# Recognising a Helix and Its Neighbouring Loop: Variants of a Three-Helix Minibinder

A single histidine stands on the helix that forms half of this site. It can stack against greasy or aromatic side chains and can also hydrogen-bond, so it accepts more than one kind of partner. Around it lie threonines, an alanine and arginines; beside the helix runs a loop of small residues with exposed backbone.

The target is the DNA-binding methylated-DNA-(protein)-cysteine S-methyltransferase from Luminiphilus syltensis, whose family is best known for repairing alkylated DNA.

Target sequence: MSTLLDPTRVHTVVARIPEGRVASYGQIAELAGYPRRARWIGKVLSAIPSDSALPWHRVIASSGQITCPRAQDAAQRLKAEGVSVSKRRVSLTRYRWQP

The binder is a 71-residue minibinder.

Starting design: DENAPIEEFLDELDREARKYPGSPEAKRVRRAIEEMRRIVRGEGGRRYSREEIARYFLRVLDRALRFLRAQ

Here is the predicted structure of the unmutated complex.
């Protein structure tokens, strides 16, 4: 049943990430029911308009690197939420969303 | 049921918006949620692609989240 890729599963998971927390693409993929589809999560999030209320900026690489095409915007939004960002990197040890 | 996660999240948003019964903005959010439910359920004989459903869902999320954050 999960073989059909449905972006709305990604949207519902991402909508739950709290302010000041981050999640990796792999974490979102697993929670949305699409383990091993982290690259596709990136595609779904890239299609979200920049001015959307959905917190696409809270999703980062498992290395802690902010890798989305809108990385500067994402970094500034995370900083405004109190997340320490240095050279487009965030500590997942400190800031990972624990749902 | 492939739509259960959408409908569960819509129910959650509706419960939050119902906390503001005198707010015209909350009423608009609730109307958008009801329209989204009709779209998801294919009511009226119209069929929407999964891409169309995702696009409408993003618009409802935007309206609901902006309202709730302003409270």
């Amino acid at each position: 049943m999960s073989t059909l890729l449905d972006p709305t599963r990604v949207h519902t998971v991402v909508a739950r990430i709290p302010e000041g927390r981050v999640a990796s693409y792999g974490q979102i993929a697993e929670l949305a029911g699409y383990p091993r589809r982290a690259r596709w999560i990136g595609k779904v999030l890239s299609a979200i308009p920049s001015d959307s209320a959905l917190p696409w900026h809270r999703v980062i690489a498992s290395s802690g690197q902010i890798t989305c095409p809108r990385a500067q915007d994402a970094a500034q939004r995370l900083k405004a939420e109190g997340v320490s960002v240095s050279k487009r990197r965030v500590s997942l040890t400190r800031y990972r969303w624990q749902p | 049921d492939e739509n259960a996660p959408i409908e569960e999240f819509l129910d959650e948003l509706d419960r939050e918006a119902r906390k503001y019964p005198g707010s015209p903005e909350a009423k608009r959010v609730r109307r958008a949620i009801e329209e989204m439910r009709r779209i998801v359920r294919g009511e009226g004989g119209r069929r929407y692609s999964r891409e169309e459903i995702a696009r409408y869902f993003l618009r409802v999320l935007d309206r609901a989240l902006r309202f709730l954050r302003a409270q």

The histidine is the target's His11. In the starting design, binder helix 1 placed Ile6 on the target's Thr8, Phe9 on Thr12, Ala15 and Arg16, and Glu12 in a salt bridge with Arg16. Binder helix 3 ran from Arg50, paired with the target's Asp6, through Phe57 on Thr8, His11 and Thr12, to Asp62, Leu65, Arg66 and Arg69 along the loop from Asp51 to Leu54.

Structures and binding changes alike were computed, and no measurement has confirmed them. Each variant was built from the best design so far and compared with it, replacing it only if it ranked better.

## Glutamate at position 54

Glutamate in place of Ala54, on binder helix 3, ranked better and became the best design so far. The alanine had touched only the target's Pro7. The glutamate lay against Pro7, Thr8 and His11, probably because its longer chain covered more of the helix.

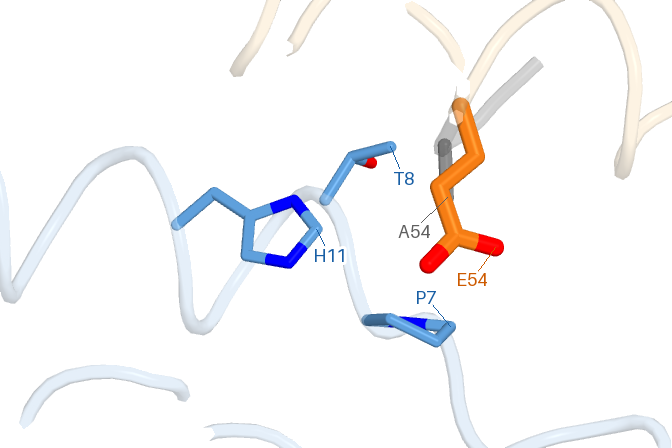
Glutamate in place of Ala54 (old side chain gray, new one orange), with the target's Pro7, Thr8 and His11 in blue. Only one of the repeated predictions is pictured each time, with dashes for its possible hydrogen bonds; the description keeps to bonds found in a majority of the models.

## Tyrosine at position 9 with phenylalanine at position 54

This variant paired tyrosine in place of Phe9 with phenylalanine in place of Glu54. It ranked far worse and was set aside. Tyr9 kept the target's Ala15 and Arg16 but lost Thr12, while Phe54 touched only His11. Nearby, the binder's Phe57 came away from Thr8 and His11. Bulk at position 54 may have crowded Phe57, but the two replacements cannot be judged separately.

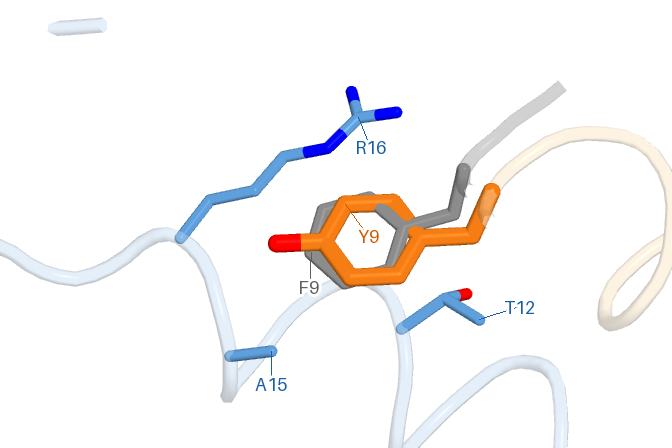
Tyrosine in place of Phe9, with the target's Thr12, Ala15 and Arg16.

## Glutamate at position 9

With glutamate in place of Phe9, the variant was predicted to be a far weaker binder, and the best design so far stood. Glu9 still touched the target's Thr12 and formed a salt bridge with Arg16, but the binder's Glu12 lost its own bridge to that arginine. The likely reason is that a greasy contact was traded for a charge interaction the interface already had.

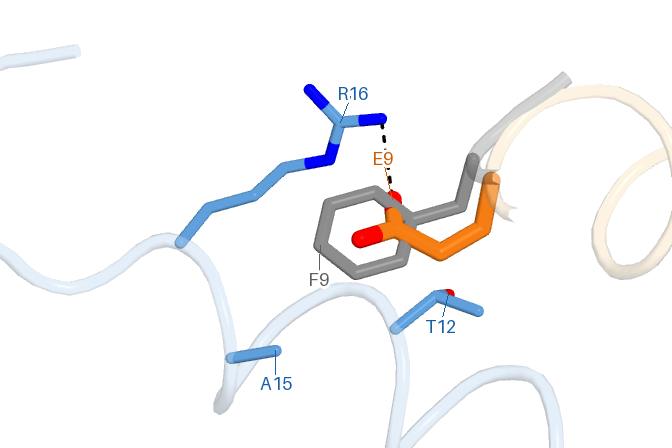
Glutamate in place of Phe9, with the target's Thr12, Ala15 and Arg16.

## Leucine at positions 5 and 62

Leucine replaced both Pro5, on helix 1, and Asp62, on helix 3. The pair ranked far worse and was not kept. Before, Pro5 lay on the target's Arg9, and Asp62 hydrogen-bonded to Ser52 and to the backbone of Ala53. Afterwards the binder settled in a different pose, with Leu5 only grazing the target's Arg37 and Trp40 and Leu62 only grazing Ala47. Leucine cannot replace aspartate's hydrogen bonds, though this variant alone does not show which replacement did the harm.

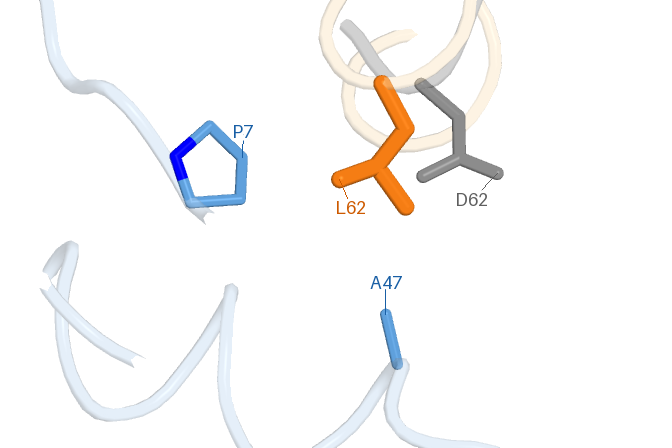
Leucine in place of Asp62, with the old binder laid onto the new pose and the target's Pro7 and Ala47 shown.

## Alanine at position 35

Alanine in place of Glu35 left the predicted ranking about level, so the best design so far was unchanged. Position 35 is on helix 2, and neither side chain had a steady contact with the target. Removing a charge there probably had little to disturb.

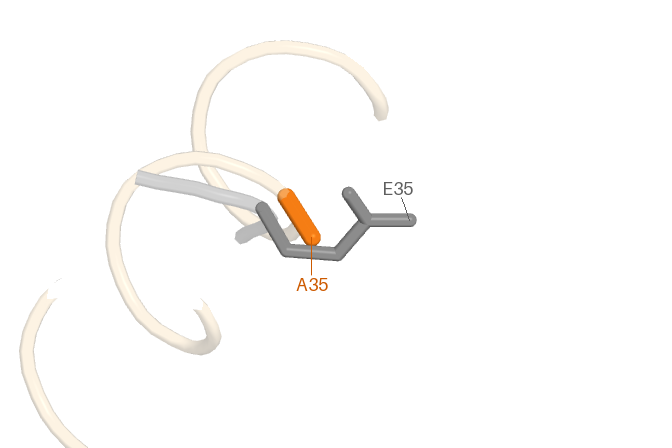
Alanine in place of Glu35, with no target residue close enough to be drawn.

## Leucine at position 57 with alanine at position 65

Leucine in place of Phe57 and alanine in place of Leu65, both on helix 3, together ranked far worse. The variant was dropped. Leu57 held the target's Thr8 and Thr12 but lost His11; Ala65 merely brushed Ala53 and lost Leu54. The binder's Arg66 also lost its hydrogen bond to the backbone of Asp51. Both new side chains are smaller, which fits a thinner interface, but the blame cannot be divided.

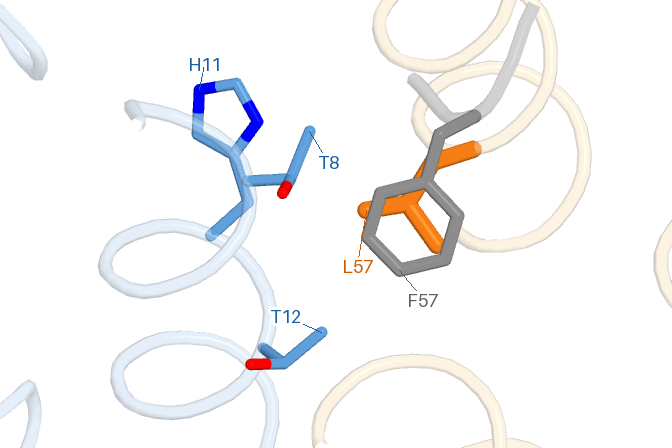
Leucine in place of Phe57, with the target's Thr8, His11 and Thr12.

## Alanine at position 6

Alanine in place of Ile6, on helix 1, ranked about the same and was not carried forward. Ile6 had packed against the target's Thr8, whereas Ala6 only skimmed Thr8 and Thr12. Elsewhere the binder's Leu58 gained Leu54, Glu54 lost Thr8, and Phe57 lost Thr12. Most of these changes are losses, so the contacts do not explain the level result.

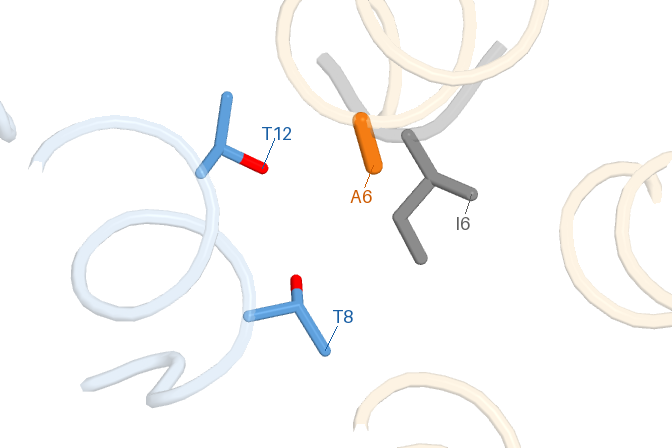
Alanine in place of Ile6, with the target's Thr8 and Thr12.

## Leucine at position 62

Tested by itself, leucine in place of Asp62 was expected to be a far weaker binder, and the best design so far remained. The aspartate's hydrogen bonds to the target's Ser52 and to the backbone of Ala53 had no replacement, and the model could not place the variant with confidence. A greasy side chain probably cannot satisfy this polar stretch of loop. The result also shows that this replacement was damaging without any change at Pro5.

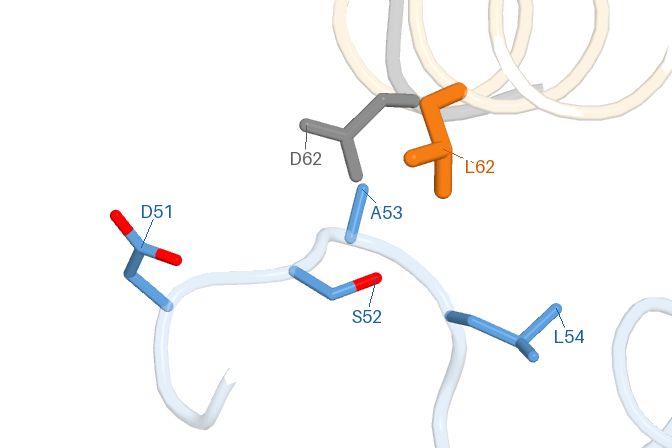
Leucine in place of Asp62, with the target's Asp51, Ser52, Ala53 and Leu54.

## Valine at position 69

Valine in place of Arg69, near the end of helix 3, ranked worse and was rejected. In the best design so far, the arginine only skimmed the target's Ala53; the valine had no steady contact at all. The binder's Phe57 also lost His11. So slight a direct contact does not fully account for the drop.

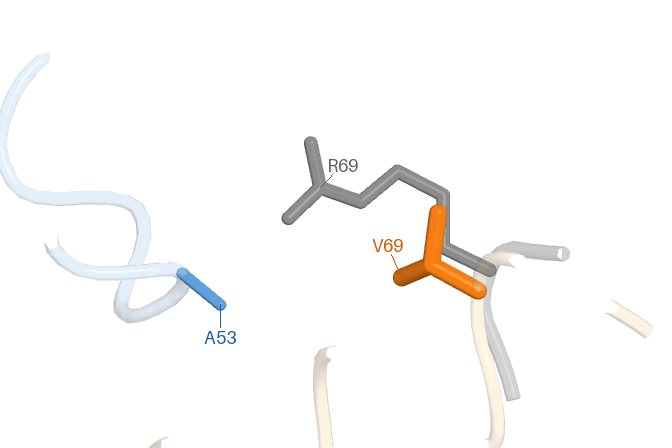
Valine in place of Arg69, with the target's Ala53.

## Tyrosine at position 66

Tyrosine in place of Arg66, on helix 3, ranked about level with the best design so far, which was kept. Both side chains hydrogen-bonded to the backbone of the target's Asp51. Tyr66 added packing on Ser52 and Ala53, while the binder's Phe57 lost His11. That gain and loss may have offset each other.

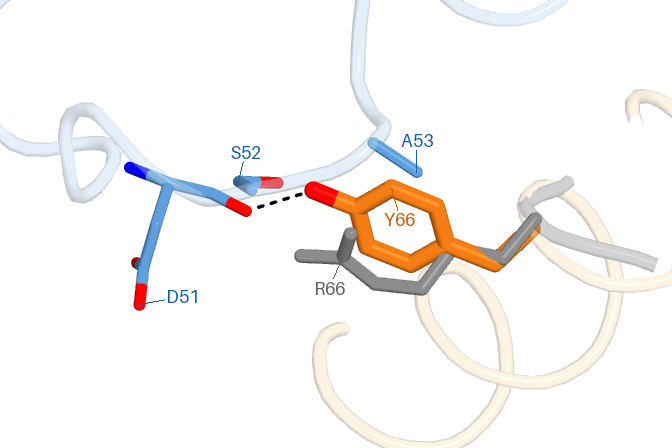
Tyrosine in place of Arg66, with the target's Asp51, Ser52 and Ala53.

## Valine at positions 62 and 65

Valine replaced both Asp62 and Leu65, and the variant ranked far worse; it went no further. Asp62 had bonded to the target's Ser52 and the backbone of Ala53, and Leu65 had packed on Ala53 and Leu54. No trustworthy placement emerged for the new pair. Losing the aspartate's polar group is a plausible cause, but the share owed to Val65 is unknown.

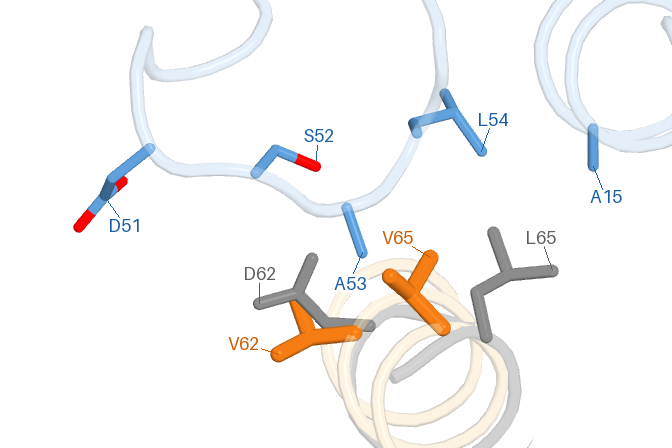
Valine in place of Leu65 and Asp62, laid onto the earlier design's pose, with the target's Ala15, Asp51, Ser52, Ala53 and Leu54.

## Threonine at position 9 with serine at position 51

Threonine in place of Phe9 came with serine in place of Glu51, and the pair ranked about the same as the best design so far, which stayed. Thr9 kept the target's Thr12 but gave up Ala15 and Arg16. Position 51, on helix 3, had no steady contact before or after. The contacts do not explain why losing so much of the phenylalanine's surface cost so little.

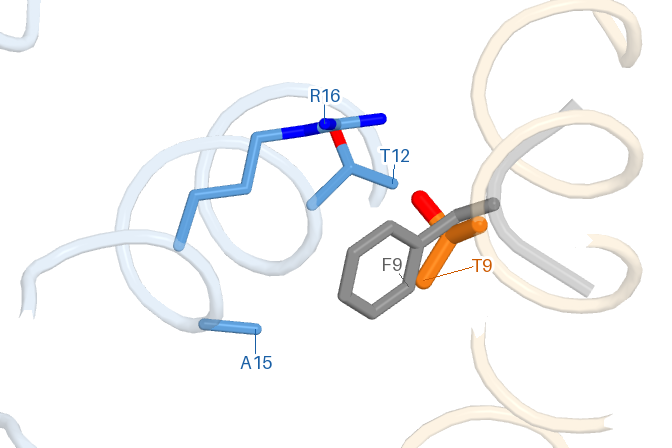
Threonine in place of Phe9, with the target's Thr12, Ala15 and Arg16.

## Valine at position 9 with leucine at position 60

Valine in place of Phe9 and leucine in place of Val60 made a variant that ranked worse and was discarded. Val9 reached only the target's Thr12; position 60, on helix 3, had no steady contact with either side chain. The short valine probably left Ala15 and Arg16 uncovered, although leucine at position 60 may have played a part.

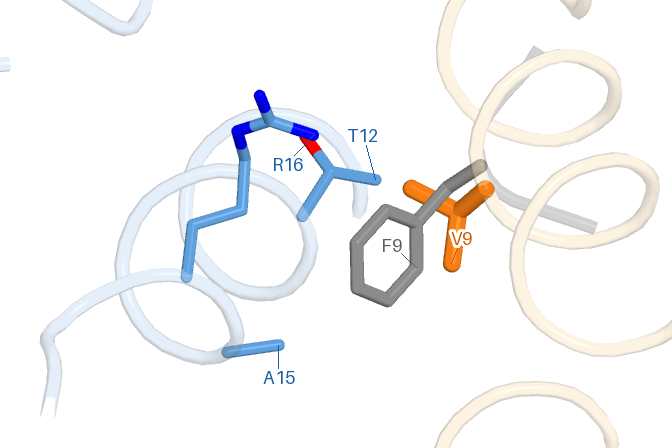
Valine in place of Phe9, with the target's Thr12, Ala15 and Arg16.

## Methionine at position 9

Methionine in place of Phe9 was predicted to be a stronger binder and became the best design so far. It packed on the target's Thr12, Ala15 and Arg16, just as the phenylalanine had. With the same contacts, the list does not explain the gain; a long, flexible, uncharged chain may simply have fitted this surface better than a rigid ring.

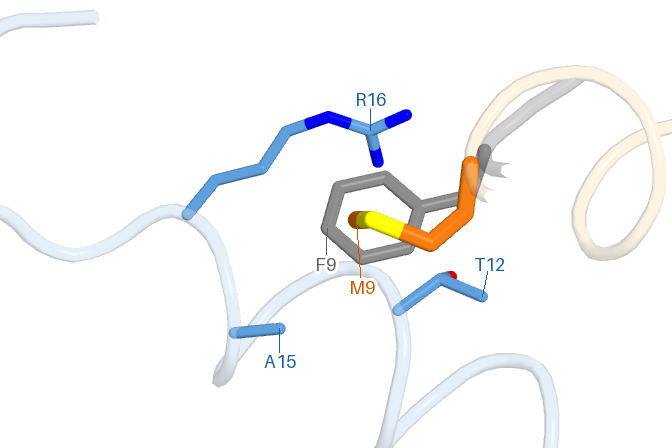
Methionine in place of Phe9, with the target's Thr12, Ala15 and Arg16.

## Aspartate at position 23

Aspartate in place of Ser23 ranked about the same, and the best design so far was retained. This residue sits in a binder loop, without a steady target contact before or after. The added negative charge was probably too remote to matter.

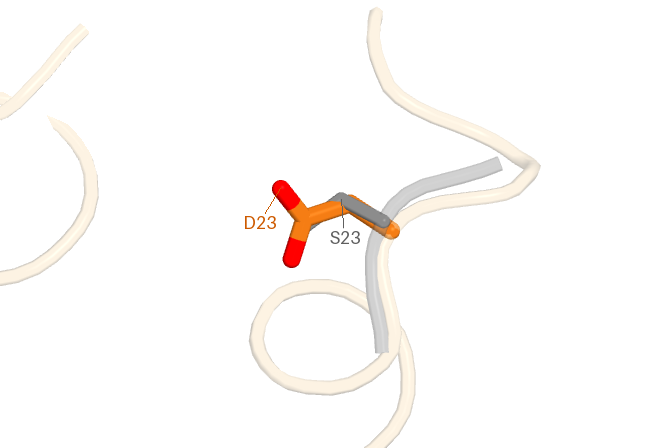
Aspartate in place of Ser23, with no target residue close enough to be drawn.

## Glutamate at position 31

Glutamate in place of Arg31 reversed a charge on helix 2, yet the ranking barely moved and the variant was not adopted. Neither side chain had a steady contact with the target. The binder's Arg69 did gain packing on Ala53, without a visible benefit in the prediction.

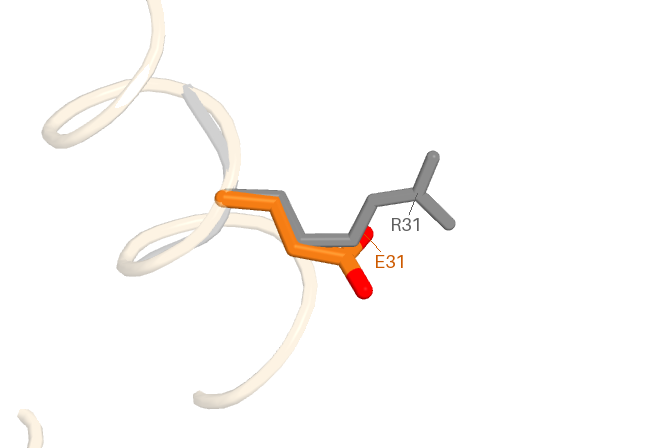
Glutamate in place of Arg31, with no target residue close enough to be drawn.

## Asparagine at position 58

Asparagine in place of Leu58, on helix 3, ranked worse, leaving the best design so far in place. Leu58 had packed on the target's His11; Asn58 hydrogen-bonded to it instead. Around it, the binder's Leu61 lost His11, and Glu54 lost Pro7 and His11 and came near the like-charged Asp6. One polar contact probably did not repay the greasy packing lost.

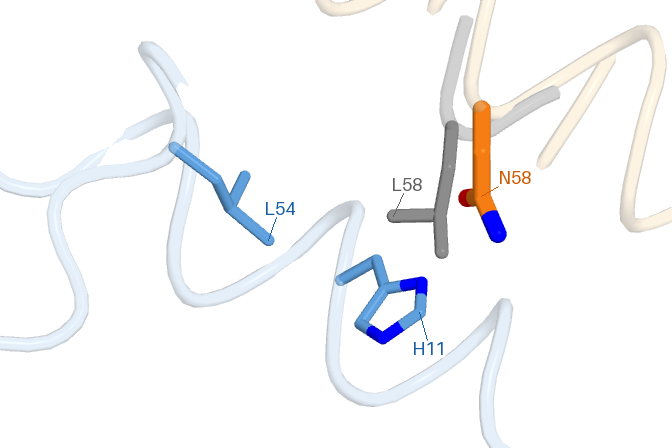
Asparagine in place of Leu58, with the target's His11 and Leu54.

## Valine at position 6 with arginine at position 68

Valine in place of Ile6, joined by arginine in place of Leu68, ranked better and became the best design so far. Val6 kept the isoleucine's packing on the target's Thr8. Arg68, on helix 3 where the leucine had no steady contact, just grazed Ala15. The contacts hardly changed, so they neither explain the gain nor show which replacement earned it.

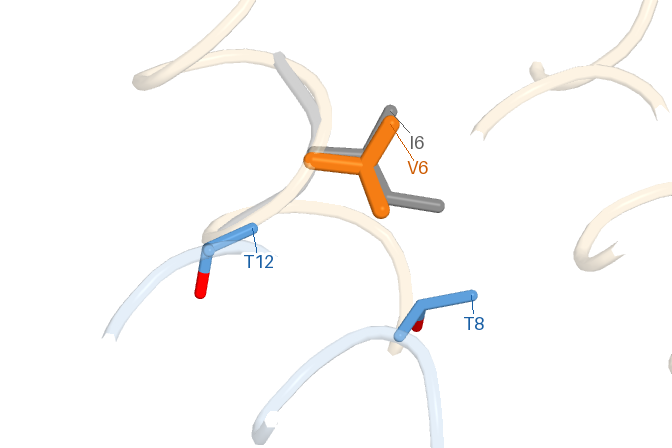
Valine in place of Ile6, with the target's Thr8 and Thr12.

## The best design overall

That variant was the best overall, and it ranked far better than the starting design. It carried Val6, Met9, Glu54 and Arg68.

Best design: DENAPVEEMLDELDREARKYPGSPEAKRVRRAIEEMRRIVRGEGGRRYSREEIERYFLRVLDRALRFRRAQ

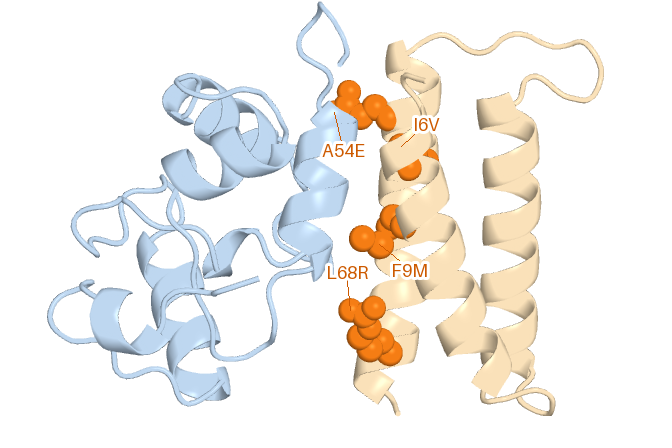
The whole complex, with the target pale blue, the binder pale orange, and the side chains that differ from the starting design as orange spheres.

## What this target wants from a binder

The predictions favored two binder helices with different duties. Against the target's helix, they favored greasy side chains at positions 57, 58 and 61, gathered around His11. Asparagine at 58 ranked worse despite its hydrogen bond; leucine at 57 was tried only alongside a change at 65, so the need for phenylalanine there is likely but unproven.

At position 9, methionine did best and phenylalanine served. Glutamate was strongly disfavored. Tyrosine and valine fell in paired variants, and threonine held level in another, so those verdicts are less certain. Position 6 was forgiving: alanine changed little, and valine came with a gain it shared with Arg68.

Position 54 favored glutamate over alanine, with its chain along Pro7, Thr8 and His11. The salt bridges from Arg50 to the target's Asp6 and from Glu12 to Arg16 lasted into the best design, though neither binder residue was itself replaced.

Against the loop, the clearest demand was an aspartate at position 62, hydrogen-bonded to the backbone of Ala53. Leucine there was strongly disfavored, and valine fared as badly in a pair. Leu65 covered Ala53 and Leu54 and is best left alone, though its own weight was never isolated. At position 66, arginine or tyrosine could bond to the backbone of Asp51. Arginine was favored over valine at 69, for reasons the contacts leave unclear.

Changes at positions 23, 31 and 35, away from the target, made little predicted difference. The pattern to avoid is greasy side chains facing the polar loop, or polar ones replacing the packing around His11.